Designing a nanobody against Beggiatoa PqqD

PqqD, coenzyme PQQ synthesis protein D, is a small bacterial protein that helps make the cofactor pyrroloquinoline quinone. Our target comes from Beggiatoa and may represent a single domain. The site combines a group of beta strands with the neighbouring helices.

Target sequence: MTYPNYPKQIAVLSQQIDQEVVLHDPRTGKVYMLNPTASLIWSLCDGAHSTMDIVDTLQAQFRQTPDSLLITVEKTIAELTEYGLIQSAI

Starting nanobody: EVQLVESGGGLVQPGGSLRLSCAASGRTSGISAMGWFRQAPGKGRELVASIDYSDGSTYYPDSVEGRFTISRDNAKRMVYLQMNSLRAEDTAVYYCAAKTDGLFISVWGYWGQGTQVTVSS

Predicted starting complex, target first:
């Protein structure tokens, strides 16, 4: 699985429901529900944060060690990328 | 691969009721929830009800809470949406959808073709 070093969202319609986000991909018609962890990570996929920048930004909100949180961030971005929700690298 | 077919849409007066049905066929293993979405002209699809297969819990947004009820009949492989106290703003195409789960992201990846509901006097 490959993804950009600075992941950036595609253009989607989004809706916040409690701590989760619902994404509507207009290209495929599919709808994705991001759990609270994925919602936070998604919000930082703006093309200006590396995976470590995302870890640093979120660290205060998670009890995980930085190394464990990095794994979580990487797995989440990999799922987003697999579904085509992250822009290809520039 | 699952196939979903909606029925029960139609024209109804404000304050009326309508019951939508969704028949599921094909491979249903791996489905974690069923839901109803609606799409008004020029708008995106809005989730209006869901039912989780693991514990039977339901979800409704504030716009339909207390008026809409989702239910299922596993023996018949059917999911229903009871819509009461209908308003003009409920006018939309209603879609049945099936959800599968990943580790962090769930996907509403299976959809019916939709059934039109029109609330007008």
């Amino acid at each position: 699985m490959t993804y950009p070093n600075y992941p950036k969202q595609i253009a989607v319609l989004s809706q916040q429901i409690d701590q989760e986000v619902v994404l509507h991909d207009p290209r495929t018609g599919k709808v994705y529900m991001l759990n609270p962890t994925a919602s936070l990570i998604w919000s930082l996929c703006d093309g200006a944060h590396s995976t470590m920048d995302i870890v640093d930004t979120l660290q205060a909100q998670f009890r995980q060690t930085p190394d464990s949180l990095l794994i979580t961030v990487e797995k989440t971005i990999a799922e987003l990328t697999e579904y085509g929700l992250i822009q290809s690298a520039i | 691969e699952v196939q979903l077919v909606e029925s029960g849409g139609g024209l109804v007066q404000p304050g009326g009721s309508l019951r939508l049905s969704c028949a599921a066929s094909g491979r249903t293993s791996g489905i974690s929830a069923m839901g109803w979405f609606r799409q008004a002209p020029g708008k995106g699809r809005e989730l209006v009800a869901s039912i989780d297969y693991s514990d039977g819990s339901t979800y409704y947004p504030d716009s339909v809470e207390g008026r809409f009820t989702i239910s299922r009949d596993n023996a018949k492989r059917m999911v229903y949406l009871q819509m009461n106290s209908l308003r003009a703003e409920d006018t939309a195409v209603y879609y049945c959808a099936a959800k599968t789960d990943g580790l962090f992201i769930s996907v509403w990846g299976y959809w019916g073709q939709g059934t039109q509901v029109t609330v007008s006097s």

Every structure and binding effect here is computed, not observed in an experiment. Numbering runs sequentially along each chain, without an antibody scheme.

The nanobody's CDR3 loop lies along the target's Val31 to Asn35 and reaches the helix bearing Glu79 and Tyr83. Each trial mutates the nanobody and compares it with the template, the best design so far.

1. Trp108Ala removes a CDR3 ring that rests on the target's Val31, at a position also joined to Val31 by a backbone hydrogen bond. Is the variant a stronger or weaker binder than the template? Prediction: much weaker. No reliable binding pose emerges. A methyl group probably covers too little of the hydrophobic valine.

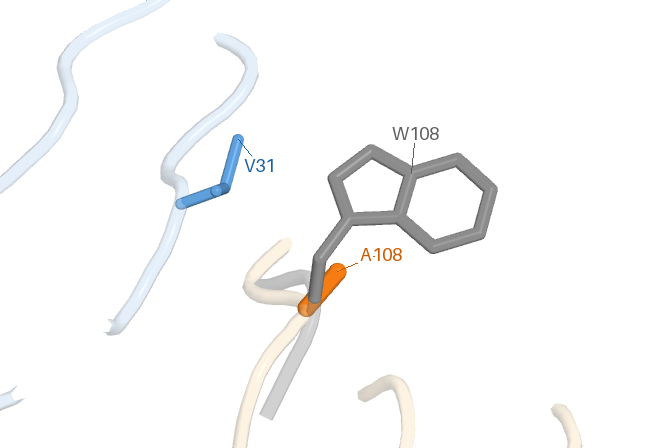
Trp108Ala beside the target's Val31, with the old side chain gray, the new one orange and target residues blue. Throughout, dashed lines are the polar contacts of just the one model drawn; only those that persist from model to model count as bonds in the text.

2. Ser106Trp enlarges a CDR3 residue whose backbone pairs with that of the target's Met33. Claim: this variant binds better than the template. Agree or disagree? Prediction: disagree; it binds worse. The model cannot place it with confidence, perhaps because an indole does not fit where the backbones run so close.

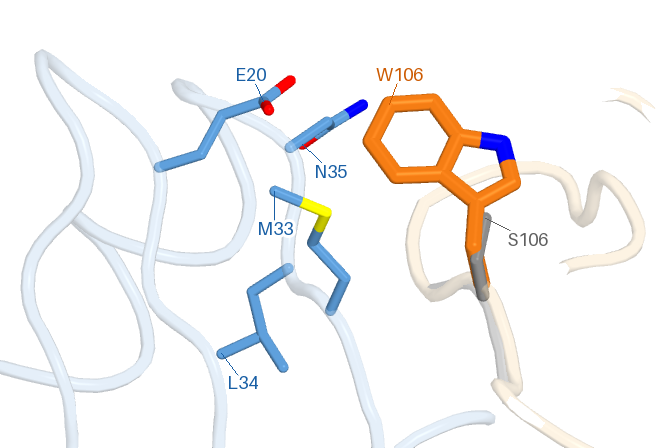
Ser106Trp with the target's Glu20, Met33, Leu34 and Asn35.

3. Trp108Lys puts a long, charged side chain in place of the ring on the target's Val31. How well does the binder bind now? Prediction: far less well than before. Again there is no dependable pose. Length alone seems insufficient, and a flexible, charged chain is likely a poor partner for valine.

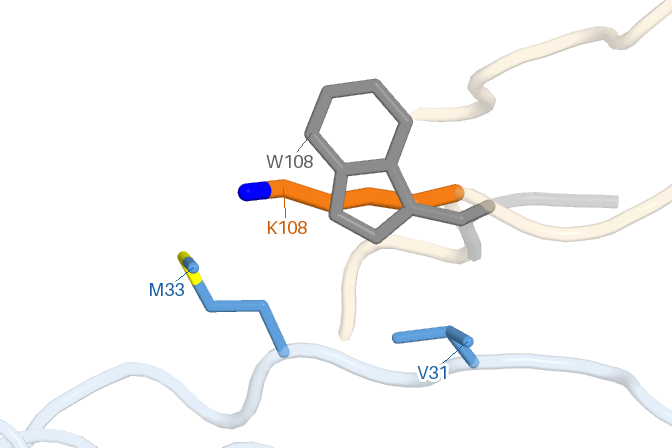
Trp108Lys with the target's Val31 and Met33.

4. Leu103Pro changes a CDR3 residue whose backbone hydrogen-bonds to the target's Glu79. Is this a stronger or weaker binder than the template? Prediction: stronger. Proline has no backbone NH to donate, and it packs against Glu79 instead. Its ring may hold the loop in a useful shape, outweighing the lost bond. This variant becomes the template.

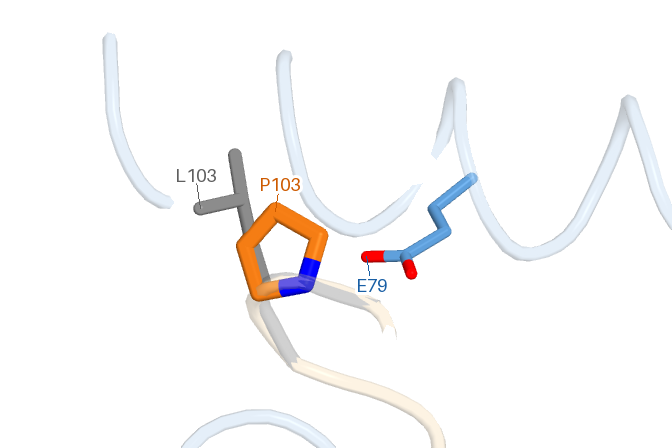
Leu103Pro next to the target's Glu79.

5. Phe104Val and Ser106Thr come together. Phe104 touches the target's Asn35, Thr72, Lys75 and Thr76, and its backbone bonds to Asn35 and Glu79; Ser106 pairs with Met33. Claim: the variant binds better. Agree or disagree? Prediction: disagree; it binds worse. Val104 touches only Thr76 and Glu79 and loses both bonds. Thr106 keeps the pairing and adds a bond to Met33's backbone, while the binder's Leu47 gains one to the target's Gln15. Reduced helix coverage may be the cost, but neither mutation is isolated.

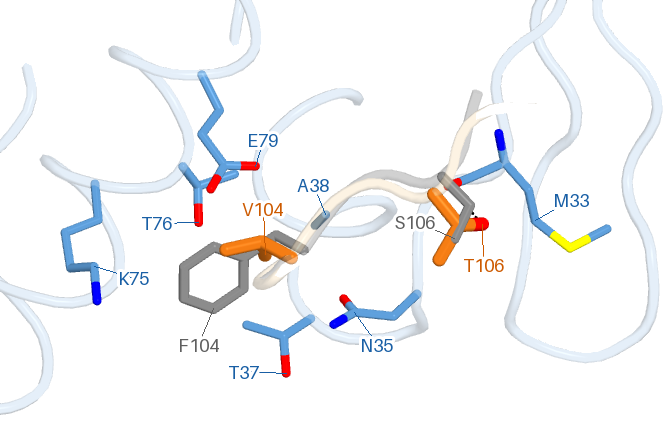
Phe104Val and Ser106Thr with target residues including Met33, Asn35, Thr76 and Glu79.

6. Lys99Arg alters a CDR3 residue with no steady target contact. How well does the binder bind after this mutation? Prediction: far better than before. Arg99 packs on the target's Met33, and the backbone of the binder's Leu47 bonds to Gln15. The charge is unchanged, so arginine's reach and flat guanidinium group probably make the difference. The template now carries Pro103 and Arg99.

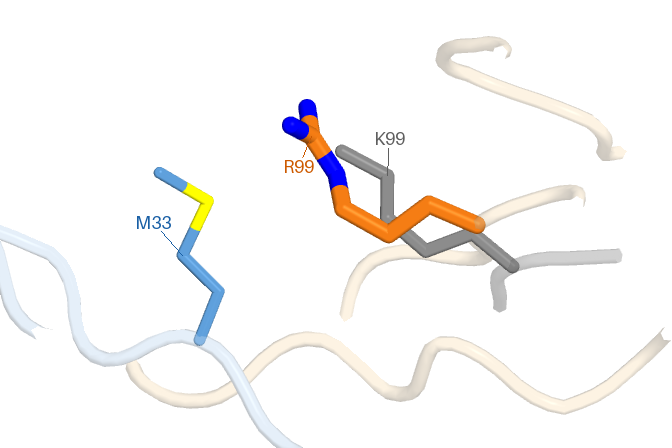
Lys99Arg beside the target's Met33.

7. Ser106Ala removes the hydroxyl from the residue paired with the target's Met33. Stronger or weaker than the template? Prediction: weaker. The backbone bond survives, so the contacts do not explain the loss. The hydroxyl may help shape the loop itself.

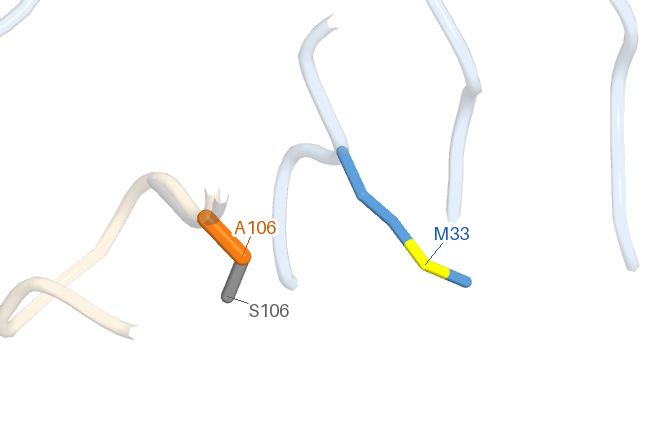
Ser106Ala beside the target's Met33.

8. Trp108Phe sets a smaller aromatic ring where tryptophan meets the target's Val31. Claim: it binds better than the template. Agree or disagree? Prediction: disagree; it is about equal. Phe108 keeps the backbone bond and packing at Val31 and also touches Met33, which the binder's Arg99 lets go. Alongside alanine and lysine, this suggests that a large nonpolar ring is what matters. Trp108 stays.

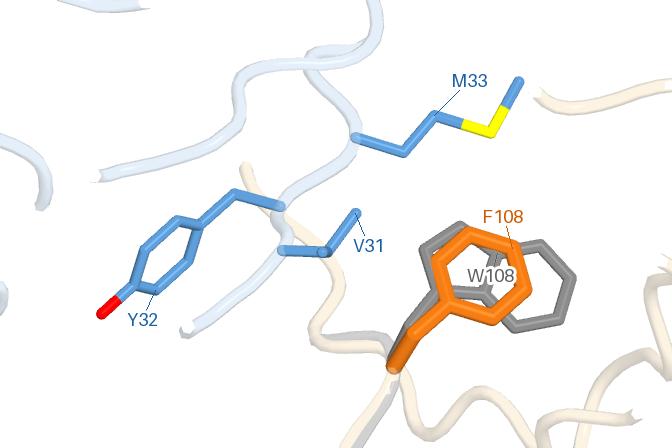
Trp108Phe with the target's Val31, Tyr32 and Met33.

9. Tyr59Glu replaces a CDR2 ring that lies on the target's Ile17 with an acid. How well does the binder bind now? Prediction: much less well. Glu59 makes no lasting contact. A carboxylate probably favors water over isoleucine's hydrocarbon surface.

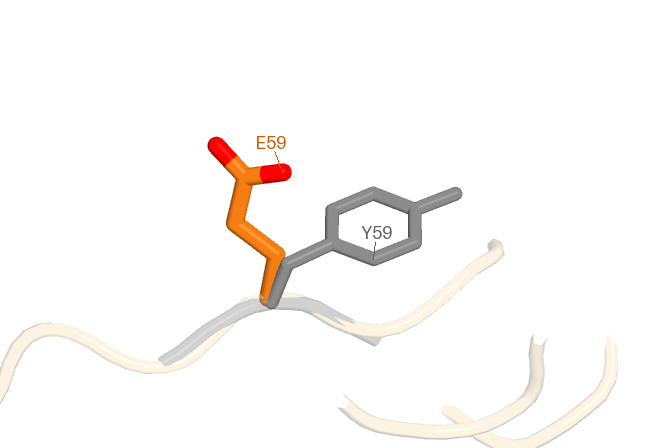
Tyr59Glu, with the old binder laid onto the new pose and no target residue near enough to draw.

10. Ile105Ser changes the CDR3 residue nestled among the target's Tyr32, Leu34, Glu79, Leu80 and Tyr83. Is the variant stronger or weaker than the template? Prediction: far weaker. Its pose becomes uncertain. A small polar group likely leaves this mostly hydrophobic pocket between strand and helix unfilled.

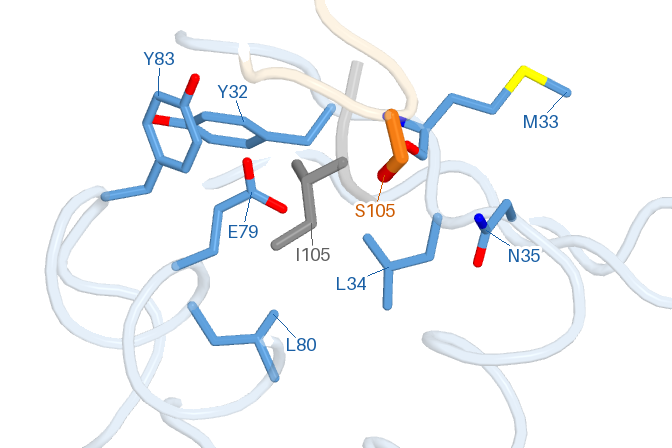
Ile105Ser laid onto the template's pose, with target residues including Tyr32, Leu34, Leu80 and Tyr83.

11. Phe104His is combined with Val107Ile. Phe104 lies on the target's Thr72, Lys75 and Thr76, and Val107 on Tyr32 and Tyr83. Claim: the pair improves binding. Agree or disagree? Prediction: disagree; it binds worse. His104 keeps the backbone bonds to Asn35 and Glu79, and its side chain packs on and bonds to Glu79, but it leaves those three helix residues. Ile107 still touches both tyrosines. The lost packing is a plausible cause, though the two mutations cannot be separated.

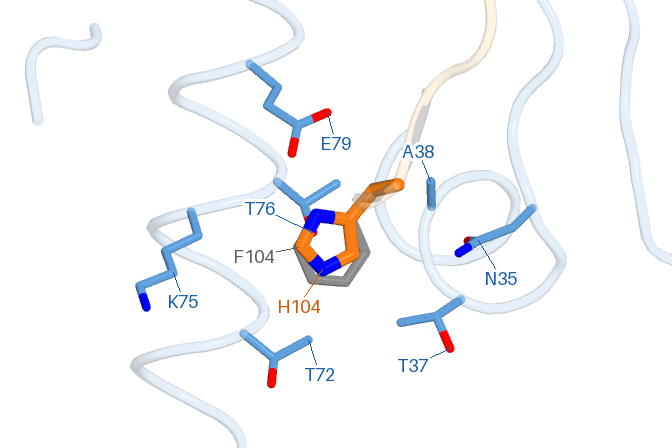
Phe104His with target residues including Asn35, Thr72, Lys75, Thr76 and Glu79.

12. Gly102Tyr adds a ring at a CDR3 position that only grazes the target's Glu79. How well does this variant bind? Prediction: far less well than the template. Tyr102 packs on the target's Tyr83, but the binder's Ile105 loses its own contact there. The new ring may disturb the pocket, or the loop may need glycine's backbone freedom.

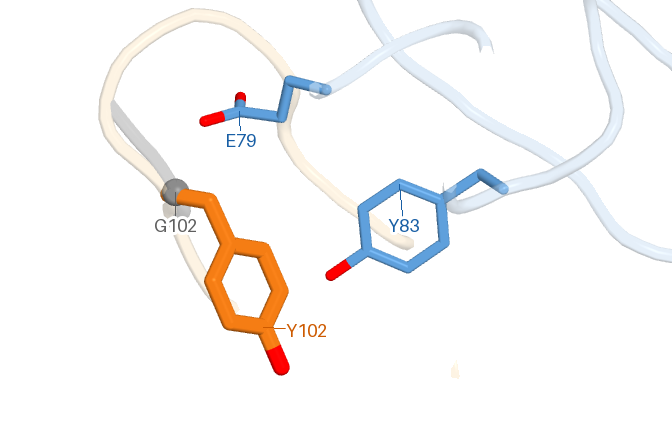
Gly102Tyr with the target's Glu79 and Tyr83.

13. Ile105Val shortens the residue in the pocket around the target's Leu34 and Leu80, while Ser106Thr adds a methyl opposite Met33. Stronger or weaker than the template? Prediction: much weaker. Val105 keeps the pocket contacts and gains a backbone bond to Glu79; Thr106 keeps its pairing and adds a bond to Met33's backbone. Farther away, however, the binder's Leu47, Tyr59 and Arg99 lose hold of Gln15, Ile17 and Met33, respectively. The pair may shift how the whole nanobody sits.

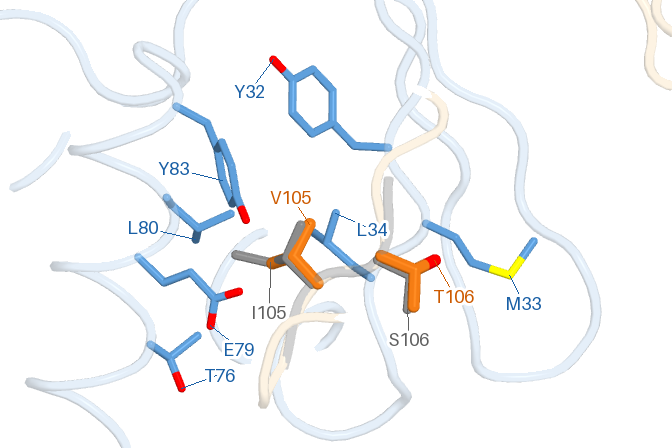
Ile105Val and Ser106Thr with target residues including Tyr32, Met33, Leu34 and Glu79.

14. Tyr53Ser shrinks a CDR2 residue with no steady target contact, and Ile105Val again trims the pocket residue. Claim: this variant binds better than the template. Agree or disagree? Prediction: agree, it binds better. Ser53 also stays clear of the target. Val105 keeps the pocket contacts and adds the backbone bond to Glu79, this time without the distant losses. That casts suspicion on Thr106 in the previous trial, although Ser53 could be helping indirectly, so neither mutation alone earns the credit. Both enter the template.

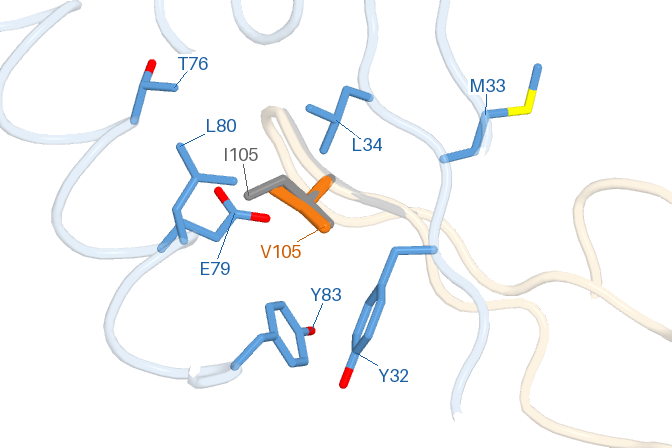
Ile105Val with target residues including Tyr32, Leu34, Glu79, Leu80 and Tyr83.

15. Tyr59Phe takes the hydroxyl off the ring that rests on the target's Ile17. How well does the binder bind now? Prediction: about as well as before. Phe59 still packs on Ile17, and the backbone of the binder's Arg45 gains a bond to the target's His24. Given the glutamate result, the ring seems to matter more than its hydroxyl. Tyr59 stays.

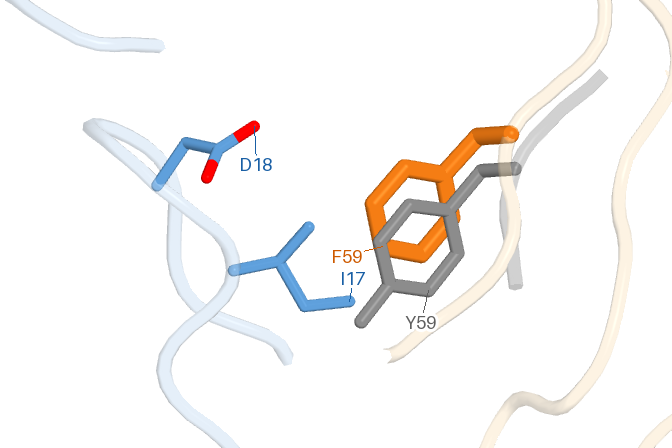
Tyr59Phe with the target's Ile17 and Asp18.

16. Val107Arg brings a charge to the residue against the target's Tyr32 and Tyr83, and Trp108Gly removes the side chain on Val31. Stronger or weaker than the template? Prediction: far weaker. No convincing pose is found. Losing the ring could suffice, as the alanine variant suggests, so arginine's own effect remains unknown.

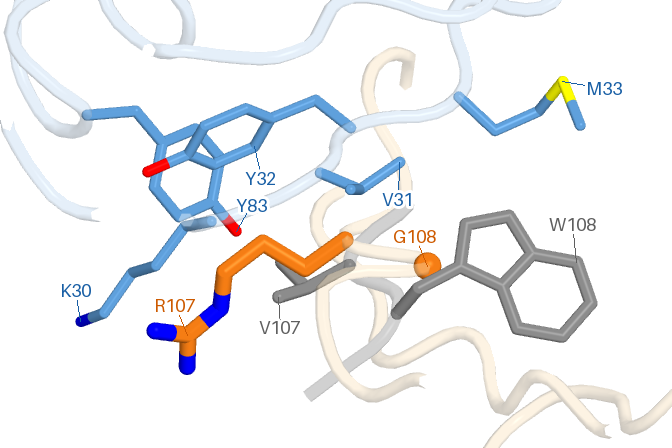
Val107Arg and Trp108Gly with the target's Lys30, Val31, Tyr32, Met33 and Tyr83.

The best design is the template from trial 14, carrying Tyr53Ser, Lys99Arg, Leu103Pro and Ile105Val. It has a confidently modelled interface and is predicted to bind far better than the start.

Final sequence: EVQLVESGGGLVQPGGSLRLSCAASGRTSGISAMGWFRQAPGKGRELVASIDSSDGSTYYPDSVEGRFTISRDNAKRMVYLQMNSLRAEDTAVYYCAARTDGPFVSVWGYWGQGTQVTVSS

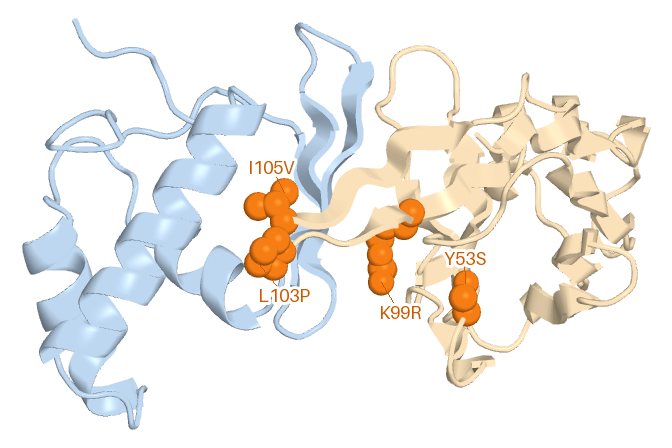
The final complex, with the target pale blue, the binder pale orange and side chains that differ from the start as orange spheres.

What does this target want from a binder? The predictions favor a CDR3 whose backbone pairs with the target's Val31, Met33 and Asn35 through binder positions 108, 106 and 104. They favor a branched hydrophobic residue at 105 to fill the pocket, and aromatic rings at 108 for Val31 and at 59 for Ile17. The best design also keeps Phe104 on the helix, Val107 against Tyr32 and Tyr83, and the framework's Phe37 and Trp111 on Val31. Around this core, the models prefer Arg99 reaching Met33, Pro103 beside Glu79, and small Gly102 and Ser106.

They argue against small or charged replacements at 108, an acid at 59, a small polar residue at 105, and bulky rings at 102 or 106. An extra hydrogen bond does not guarantee better predicted binding, especially when packing is lost elsewhere.